User: The target is a SiaC family regulatory phosphoprotein domain-containing protein from unclassified Flavobacteriales.

Target sequence: MMKKFELKGSQKEPKLVLDLRNGSIKILGRSTMVNPHDFYSSVLKLVDDYCKQPLKKSFLMIDLEYYNTLSVKYLLRITELISKINLKEGYEIKINWYFDAEEIGIAEDIKLISEIIQFKINAIEHEYEFA

Starting minibinder: NSTIQKIIQLIVRLLLRNFKRQFKKSIDEAEAEKEAKEAADAFFSALRNGNDDALDVDFDANDSDEIKALKKAAKDLAKDFLSDPDFFDFFDDN

Here is the predicted structure of the unmutated complex.
Amino acid sequence: MMKKFELKGSQKEPKLVLDLRNGSIKILGRSTMVNPHDFYSSVLKLVDDYCKQPLKKSFLMIDLEYYNTLSVKYLLRITELISKINLKEGYEIKINWYFDAEEIGIAEDIKLISEIIQFKINAIEHEYEFA
Amino acid sequence: NSTIQKIIQLIVRLLLRNFKRQFKKSIDEAEAEKEAKEAADAFFSALRNGNDDALDVDFDANDSDEIKALKKAAKDLAKDFLSDPDFFDFFDDN
Repeated sequence: MMKKFELKGSQKEPKLVLDLRNGSIKILGRSTMVNPHDFYSSVLKLVDDYCKQPLKKSFLMIDLEYYNTLSVKYLLRITELISKINLKEGYEIKINWYFDAEEIGIAEDIKLISEIIQFKINAIEHEYEFA
Repeated sequence: NSTIQKIIQLIVRLLLRNFKRQFKKSIDEAEAEKEAKEAADAFFSALRNGNDDALDVDFDANDSDEIKALKKAAKDLAKDFLSDPDFFDFFDDN
């Protein structure tokens, strides 16, 4: 069983971190690809495979500094797909989507996406000031 | 229907946010949002009803250049979403 693997990010592609030992999936960085299909098709296959035999507690983290309009289509599909883990008795998925405080429009996007997929997505503000 | 309206609203919000960043100019955001939403909704509805030659978004002769650009972007994005038949499978109520 593969324990952990990554898709290394770039300036335009997110980093993907999949840790099957603790059921965490992380999509990080920036999503500004002109054609996001190839990247997100790979992510969707990995998520779909995980959802066939998930851990009892699963976590999806999305932390994107920026995402273009075309990426949102795939983020909708990813969040909808993984939310179905919660339909299995005894299973739980939490979806945490981080956003910068100055990007309040992202929090509103998260709310709309949550309503579209009919599943709660926790919008978590970051960029706290550190002394 | 309600889900499709939320998808259209999300599309419009994304376009307006990108539009503002690119031009750094103040526009009437309420009017721009309304026009972009109406254009995207009309285009989305036409394609959903089986009109494969999606209607060109009619530009009002009085539309500003910014509104024309926004309407075109809304049409192009709605067309891109509709080119993915798997995307519509979770909203198929037909």

Reply: Every structure and binding effect discussed here is predicted, not measured.

User: Could changing the binder's L to F at position 10, D to S at 80 and F to Y at 91 cost it some grip?

Reply: Yes, the predicted grip loosens greatly, and no reliable complex emerges. In the starting design, our baseline, L10 in helix 1 nestles against target V72, D109, L112 and I113, while D80 in helix 3 pairs with target K73. F91 in helix 4 has no lasting contact. No single change can be blamed.

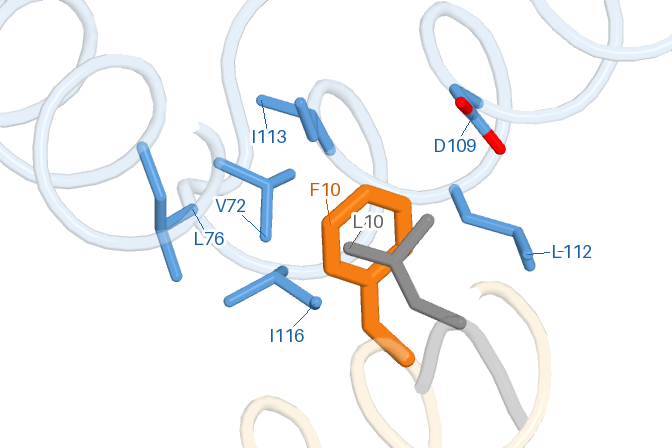
L to F at 10 near target V72, L112 and I113, with the old side chain gray, the new one orange and target residues blue. These views use one predicted model apiece and draw its polar contacts as dashes; the discussion ignores those that don't recur across predictions.

User: Does a mutant with T to R at position 3 and D to W at 86 gain or lose affinity?

Reply: It gains predicted affinity and becomes the baseline. Both old residues only graze the target. R3 in helix 1 now hydrogen-bonds to the backbone of target I116, and W86 in helix 4 lies against target R77 and E80. Either longer side chain could be responsible.

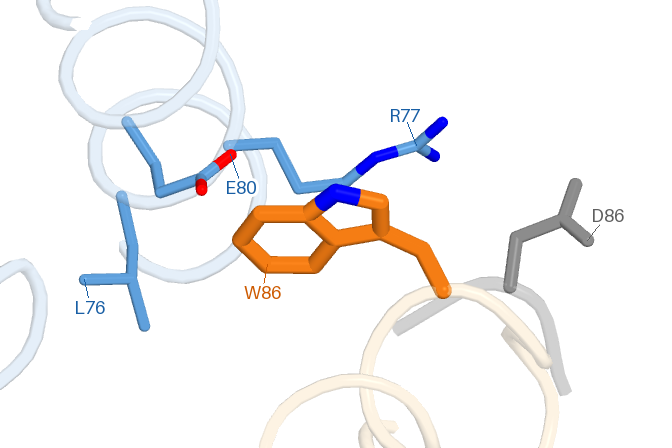
D to W at 86, with target L76, R77 and E80.

User: How does L to I at position 14 affect recognition of the target?

Reply: Predicted recognition looks essentially the same, so the baseline stays. Both side chains touch target T69 and V72 from helix 1, and isoleucine also reaches D109. Shifting the branch point apparently matters little.

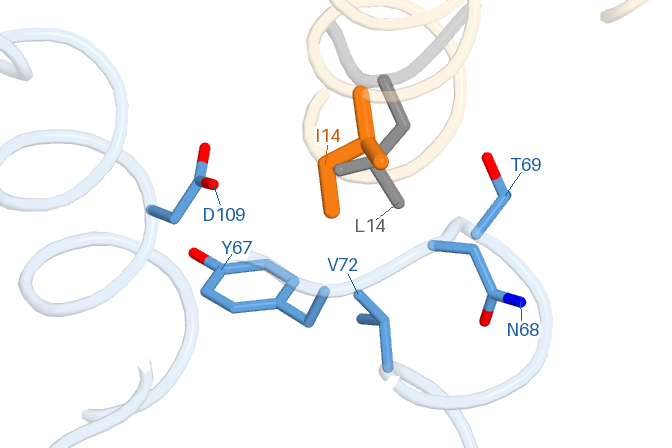
L to I at 14, with target T69, V72 and D109.

User: With L to F at position 10, R to Y at 13 and W to E at 86, would binding remain the same?

Reply: No, it is predicted to decrease, so we keep the baseline. F10 retains most of leucine's neighbours. Y13 gives up arginine's salt bridge to target D109 and hydrogen bond to the G105 backbone. E86 trades tryptophan's broad contact for a salt bridge with target R77. Their separate effects are unresolved.

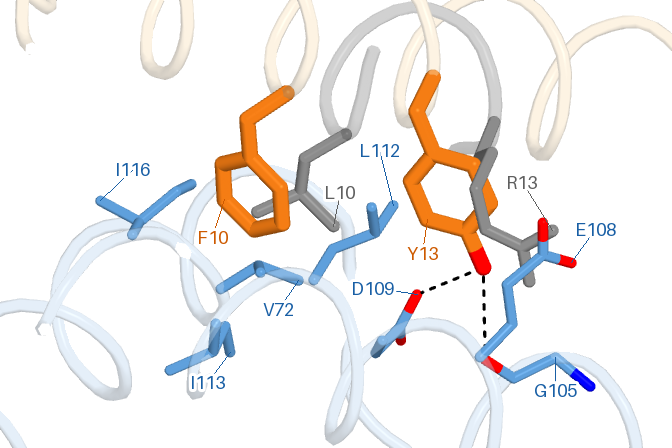
L to F at 10 and R to Y at 13, with target V72, E108, D109 and L112.

User: Do K to E at position 6 and L to F at 14 improve or worsen binding?

Reply: They worsen predicted binding sharply, leaving no dependable pose, and are dropped. K6 in helix 1 pairs with target E115, which glutamate might repel. Phenylalanine might also crowd target T69 and V72, but both explanations are inferences.

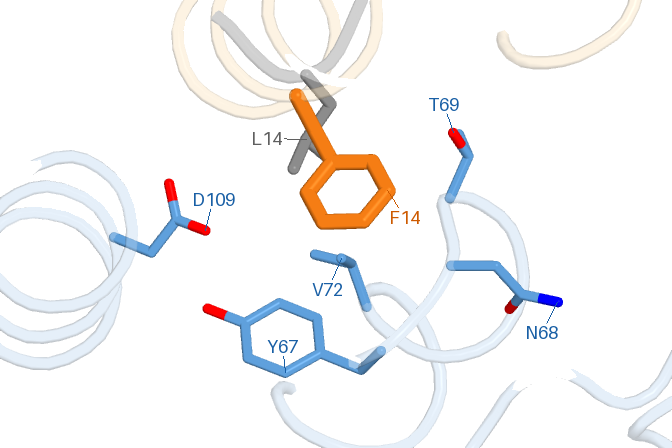
L to F at 14, with target T69, V72 and D109.

User: Could I to K at position 7 loosen the grip?

Reply: Yes, the modelled grip loosens, so I7 stays. This helix 1 isoleucine rests on target I116, whereas lysine hardly reaches it. The binder shifts, and its R3 and K6 lose I116 too. A charge seems poorly suited to this hydrophobic spot.

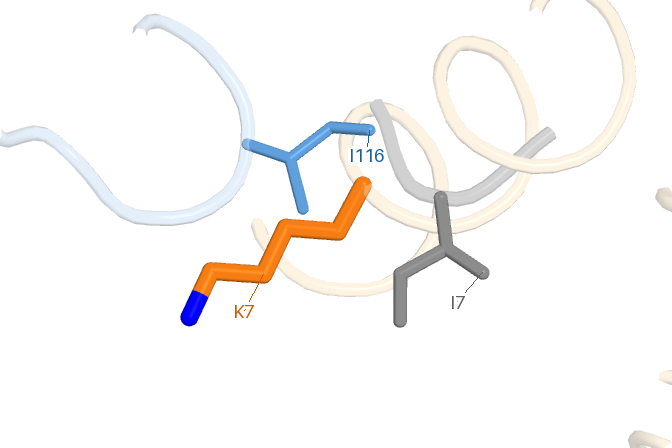
I to K at 7 beside target I116, with the old binder overlaid on the new pose.

User: Is affinity gained or lost with L to F at position 14, W to F at 86 and F to D at 90?

Reply: Predicted affinity is lost, and the baseline stands. F14 touches target Y67 in place of T69, F86 keeps target R77 but loses E80, and D90 in helix 4 abandons phenylalanine's contact with target I116. Reduced nonpolar contact from helix 4 is one possible cause.

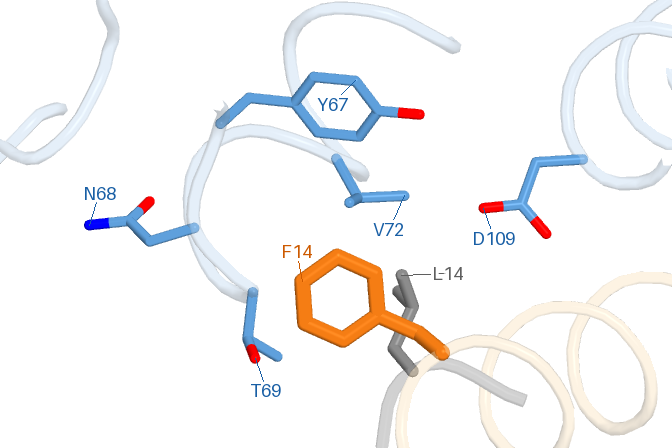
L to F at 14, with target Y67, T69 and V72.

User: What does D to N at position 84 do to recognition?

Reply: It looks about the same in the prediction, and D84 stays. This loop residue loses its salt bridge to target R77, and the neutral amide just brushes K73 and Y74. That charge pair seems dispensable here.

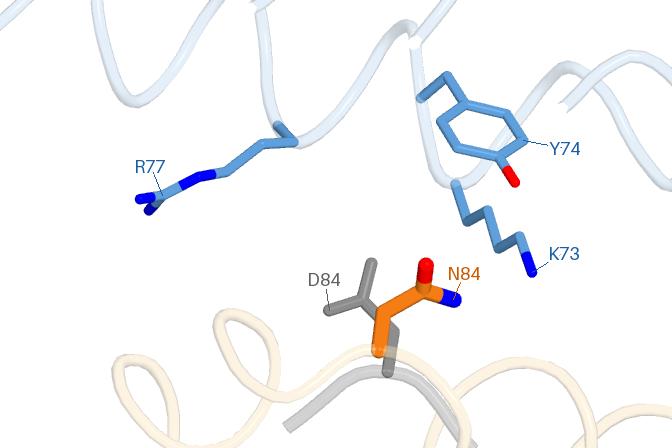
D to N at 84, with target K73, Y74 and R77.

User: If K to I at position 6 were the only difference, would binding stay the same?

Reply: No, computed binding increases, giving a new baseline. The salt bridge to target E115 goes, but I6 still touches E115 and I116 and adds L112. Covering that hydrophobic surface is probably worth more than an exposed charge pair.

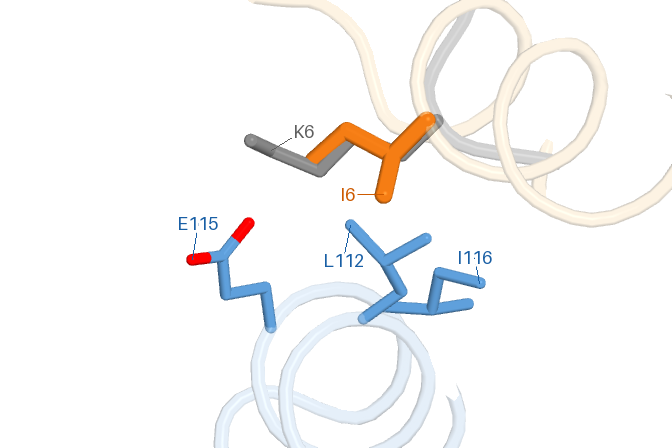
K to I at 6, with target L112, E115 and I116.

User: Is binding better or worse with L to I at position 14, L to Q at 15 and F to I at 90?

Reply: It is predicted to be worse, so none is kept. I14 adds target Y67 and D109, and Q15 hydrogen-bonds to target T69 from a previously idle helix 1 position. However, I90 loses phenylalanine's contacts with target L76, E80 and I116. Since I14 alone looked neutral earlier, suspicion falls on the other two.

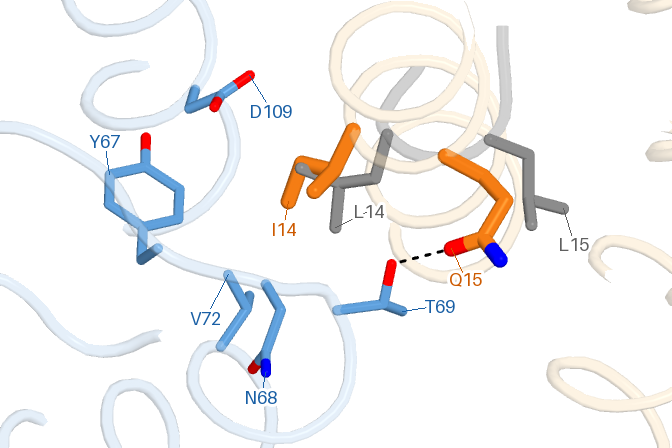
L to I at 14 and L to Q at 15, with target Y67, T69 and V72.

User: Could D to Y at position 89 cost some grip?

Reply: Yes, the predicted grip weakens, and we retain D89. In helix 4 it only skims target R77, and tyrosine finds no stable partner. Binder W86 loses target K73, and F90 loses L76. The local contacts explain little, though a negative charge near R77 may help.

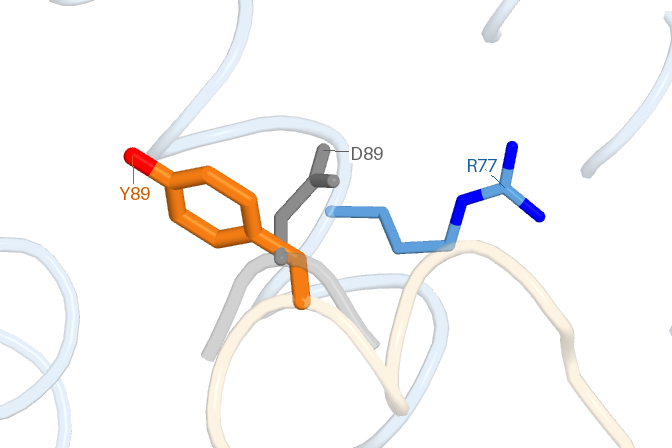
D to Y at 89, with target R77.

User: Do I to L at position 6 and L to E at 77 raise or lower affinity?

Reply: They lower the expected affinity and are set aside. L6 keeps target E115 and I116 but loses L112. E77 in helix 3 still touches target T69, bringing a charge without a salt bridge. Either could hurt.

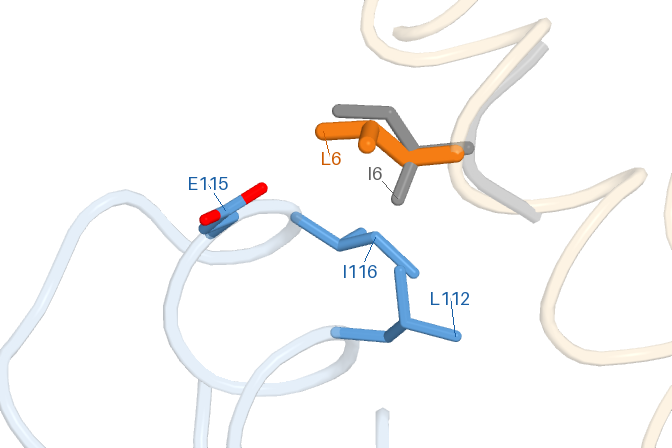
I to L at 6, with target L112, E115 and I116.

User: How is recognition affected by R to K at position 3, L to K at 14 and D to N at 80?

Reply: Predicted recognition improves, and this mutant becomes the baseline. K3 settles on target I116, which arginine by now only grazes. K14 keeps target T69 and V72, adds Y67 and N68, and hydrogen-bonds to the Y67 backbone. N80 replaces the salt bridge to target K73 with a hydrogen bond. Meanwhile, binder R13 loses target G105, E108 and D109. This mutant alone cannot apportion the credit.

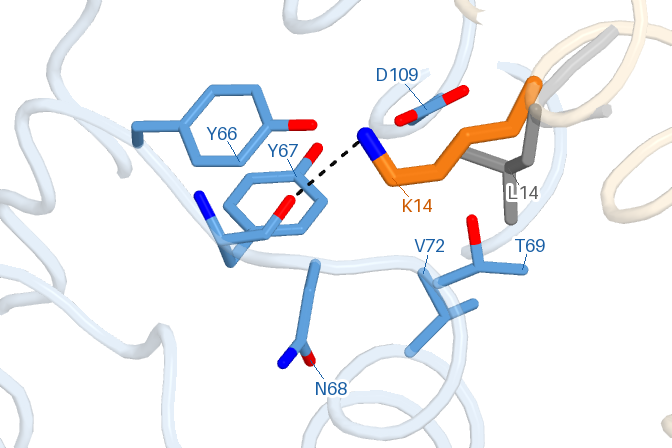
L to K at 14, with target Y67, N68, T69 and V72.

User: With only K to L at position 14, would binding be unchanged?

Reply: No, predicted binding decreases, so K14 stays. Leucine touches only target T69 and V72, and the recovery of binder R13's contacts does not compensate. This isolates a benefit from lysine, probably because its long chain supplies nonpolar contact while its amine reaches the target backbone.

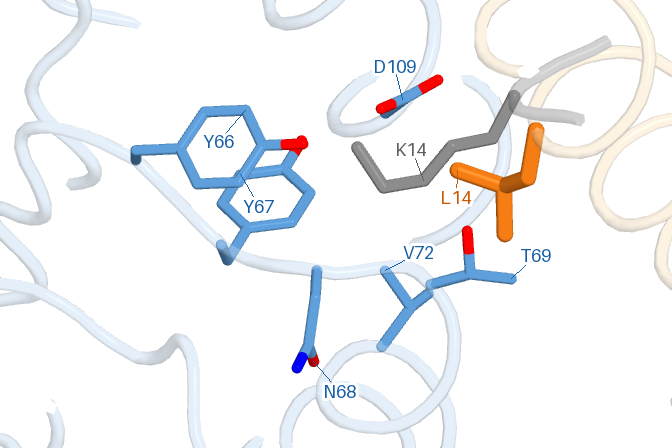
K to L at 14, with target Y67, N68, T69 and V72.

User: Do F to Y at position 81 and D to Y at 84 help or harm binding?

Reply: They harm predicted binding severely, and the baseline holds. Y81 in helix 3 touches target K73 as phenylalanine does. Y84 keeps a hydrogen bond to target Y74 and adds one to H37, but forfeits the K73 salt bridge. Binder K3, I7 and R17 also lose contacts. Since removing the charge at 84 was tolerated earlier, bulk there or the hydroxyl at 81 may be the problem.

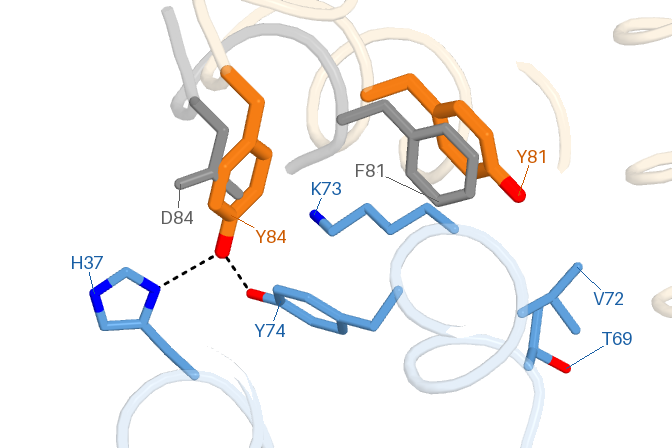
F to Y at 81 and D to Y at 84, with target H37, K73 and Y74.

User: Could L to I at position 77 weaken the grip?

Reply: No, the predicted grip tightens, and the change is kept. Both residues touch target T69 and L70, so the direct contacts don't explain it. A subtle reseating may help: binder K14 gains a salt bridge to target D109, F81 reaches L70, and F87 reaches K73.

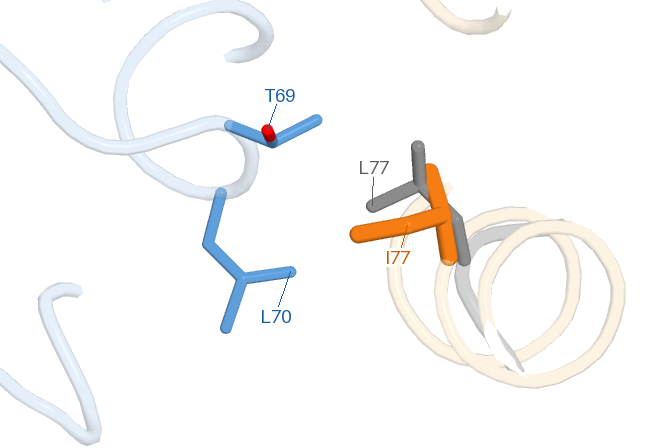
L to I at 77, with target T69 and L70.

User: Which design comes out best, and what does this target want?

Reply: That last mutant is best, predicted to bind far better than the start, with a confidently modelled interface. It carries K3, I6, K14, I77, N80 and W86.

Final binder: NSKIQIIIQLIVRKLLRNFKRQFKKSIDEAEAEKEAKEAADAFFSALRNGNDDALDVDFDANDSDEIKALKKAAKDIAKNFLSDPWFFDFFDDN

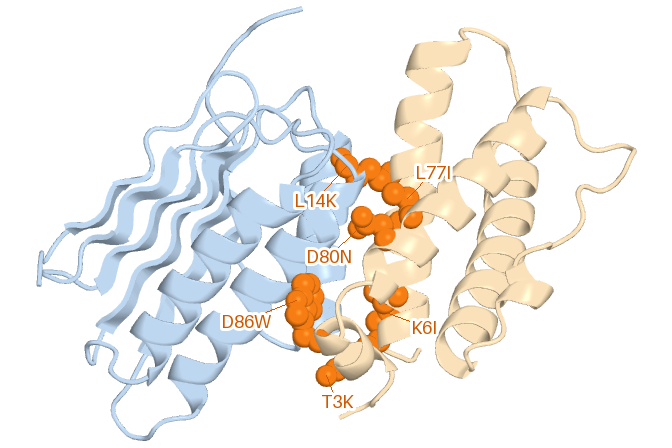
The final complex, with the target pale blue, the binder pale orange and side chains that differ from the start as orange spheres.

The predictions favor aliphatic side chains from helix 1, with I6, I7 and L10 covering the patch formed by target V72, L76, L112, I113 and I116. Position 14 prefers lysine, which reaches the target's Y67 backbone and D109. Binder R17 and R21, never varied, pair with target E108, D109 and E103.

Across helices 3 and 4, they favor isoleucine at 77 against target T69 and L70, small polar residues at 80 and 84 near target K73, and aspartate at 89 near target R77. Aromatic W86 lies along target K73, Y74 and R77, and F90 covers L76, E80 and I116, though neither is tested alone.

They argue against lysine at 7 and tyrosine at 89. On weaker evidence from combined changes, avoid glutamate at 6 or 77, phenylalanine at 10 or 14, smaller residues at 86 or 90, and tyrosines together at 81 and 84.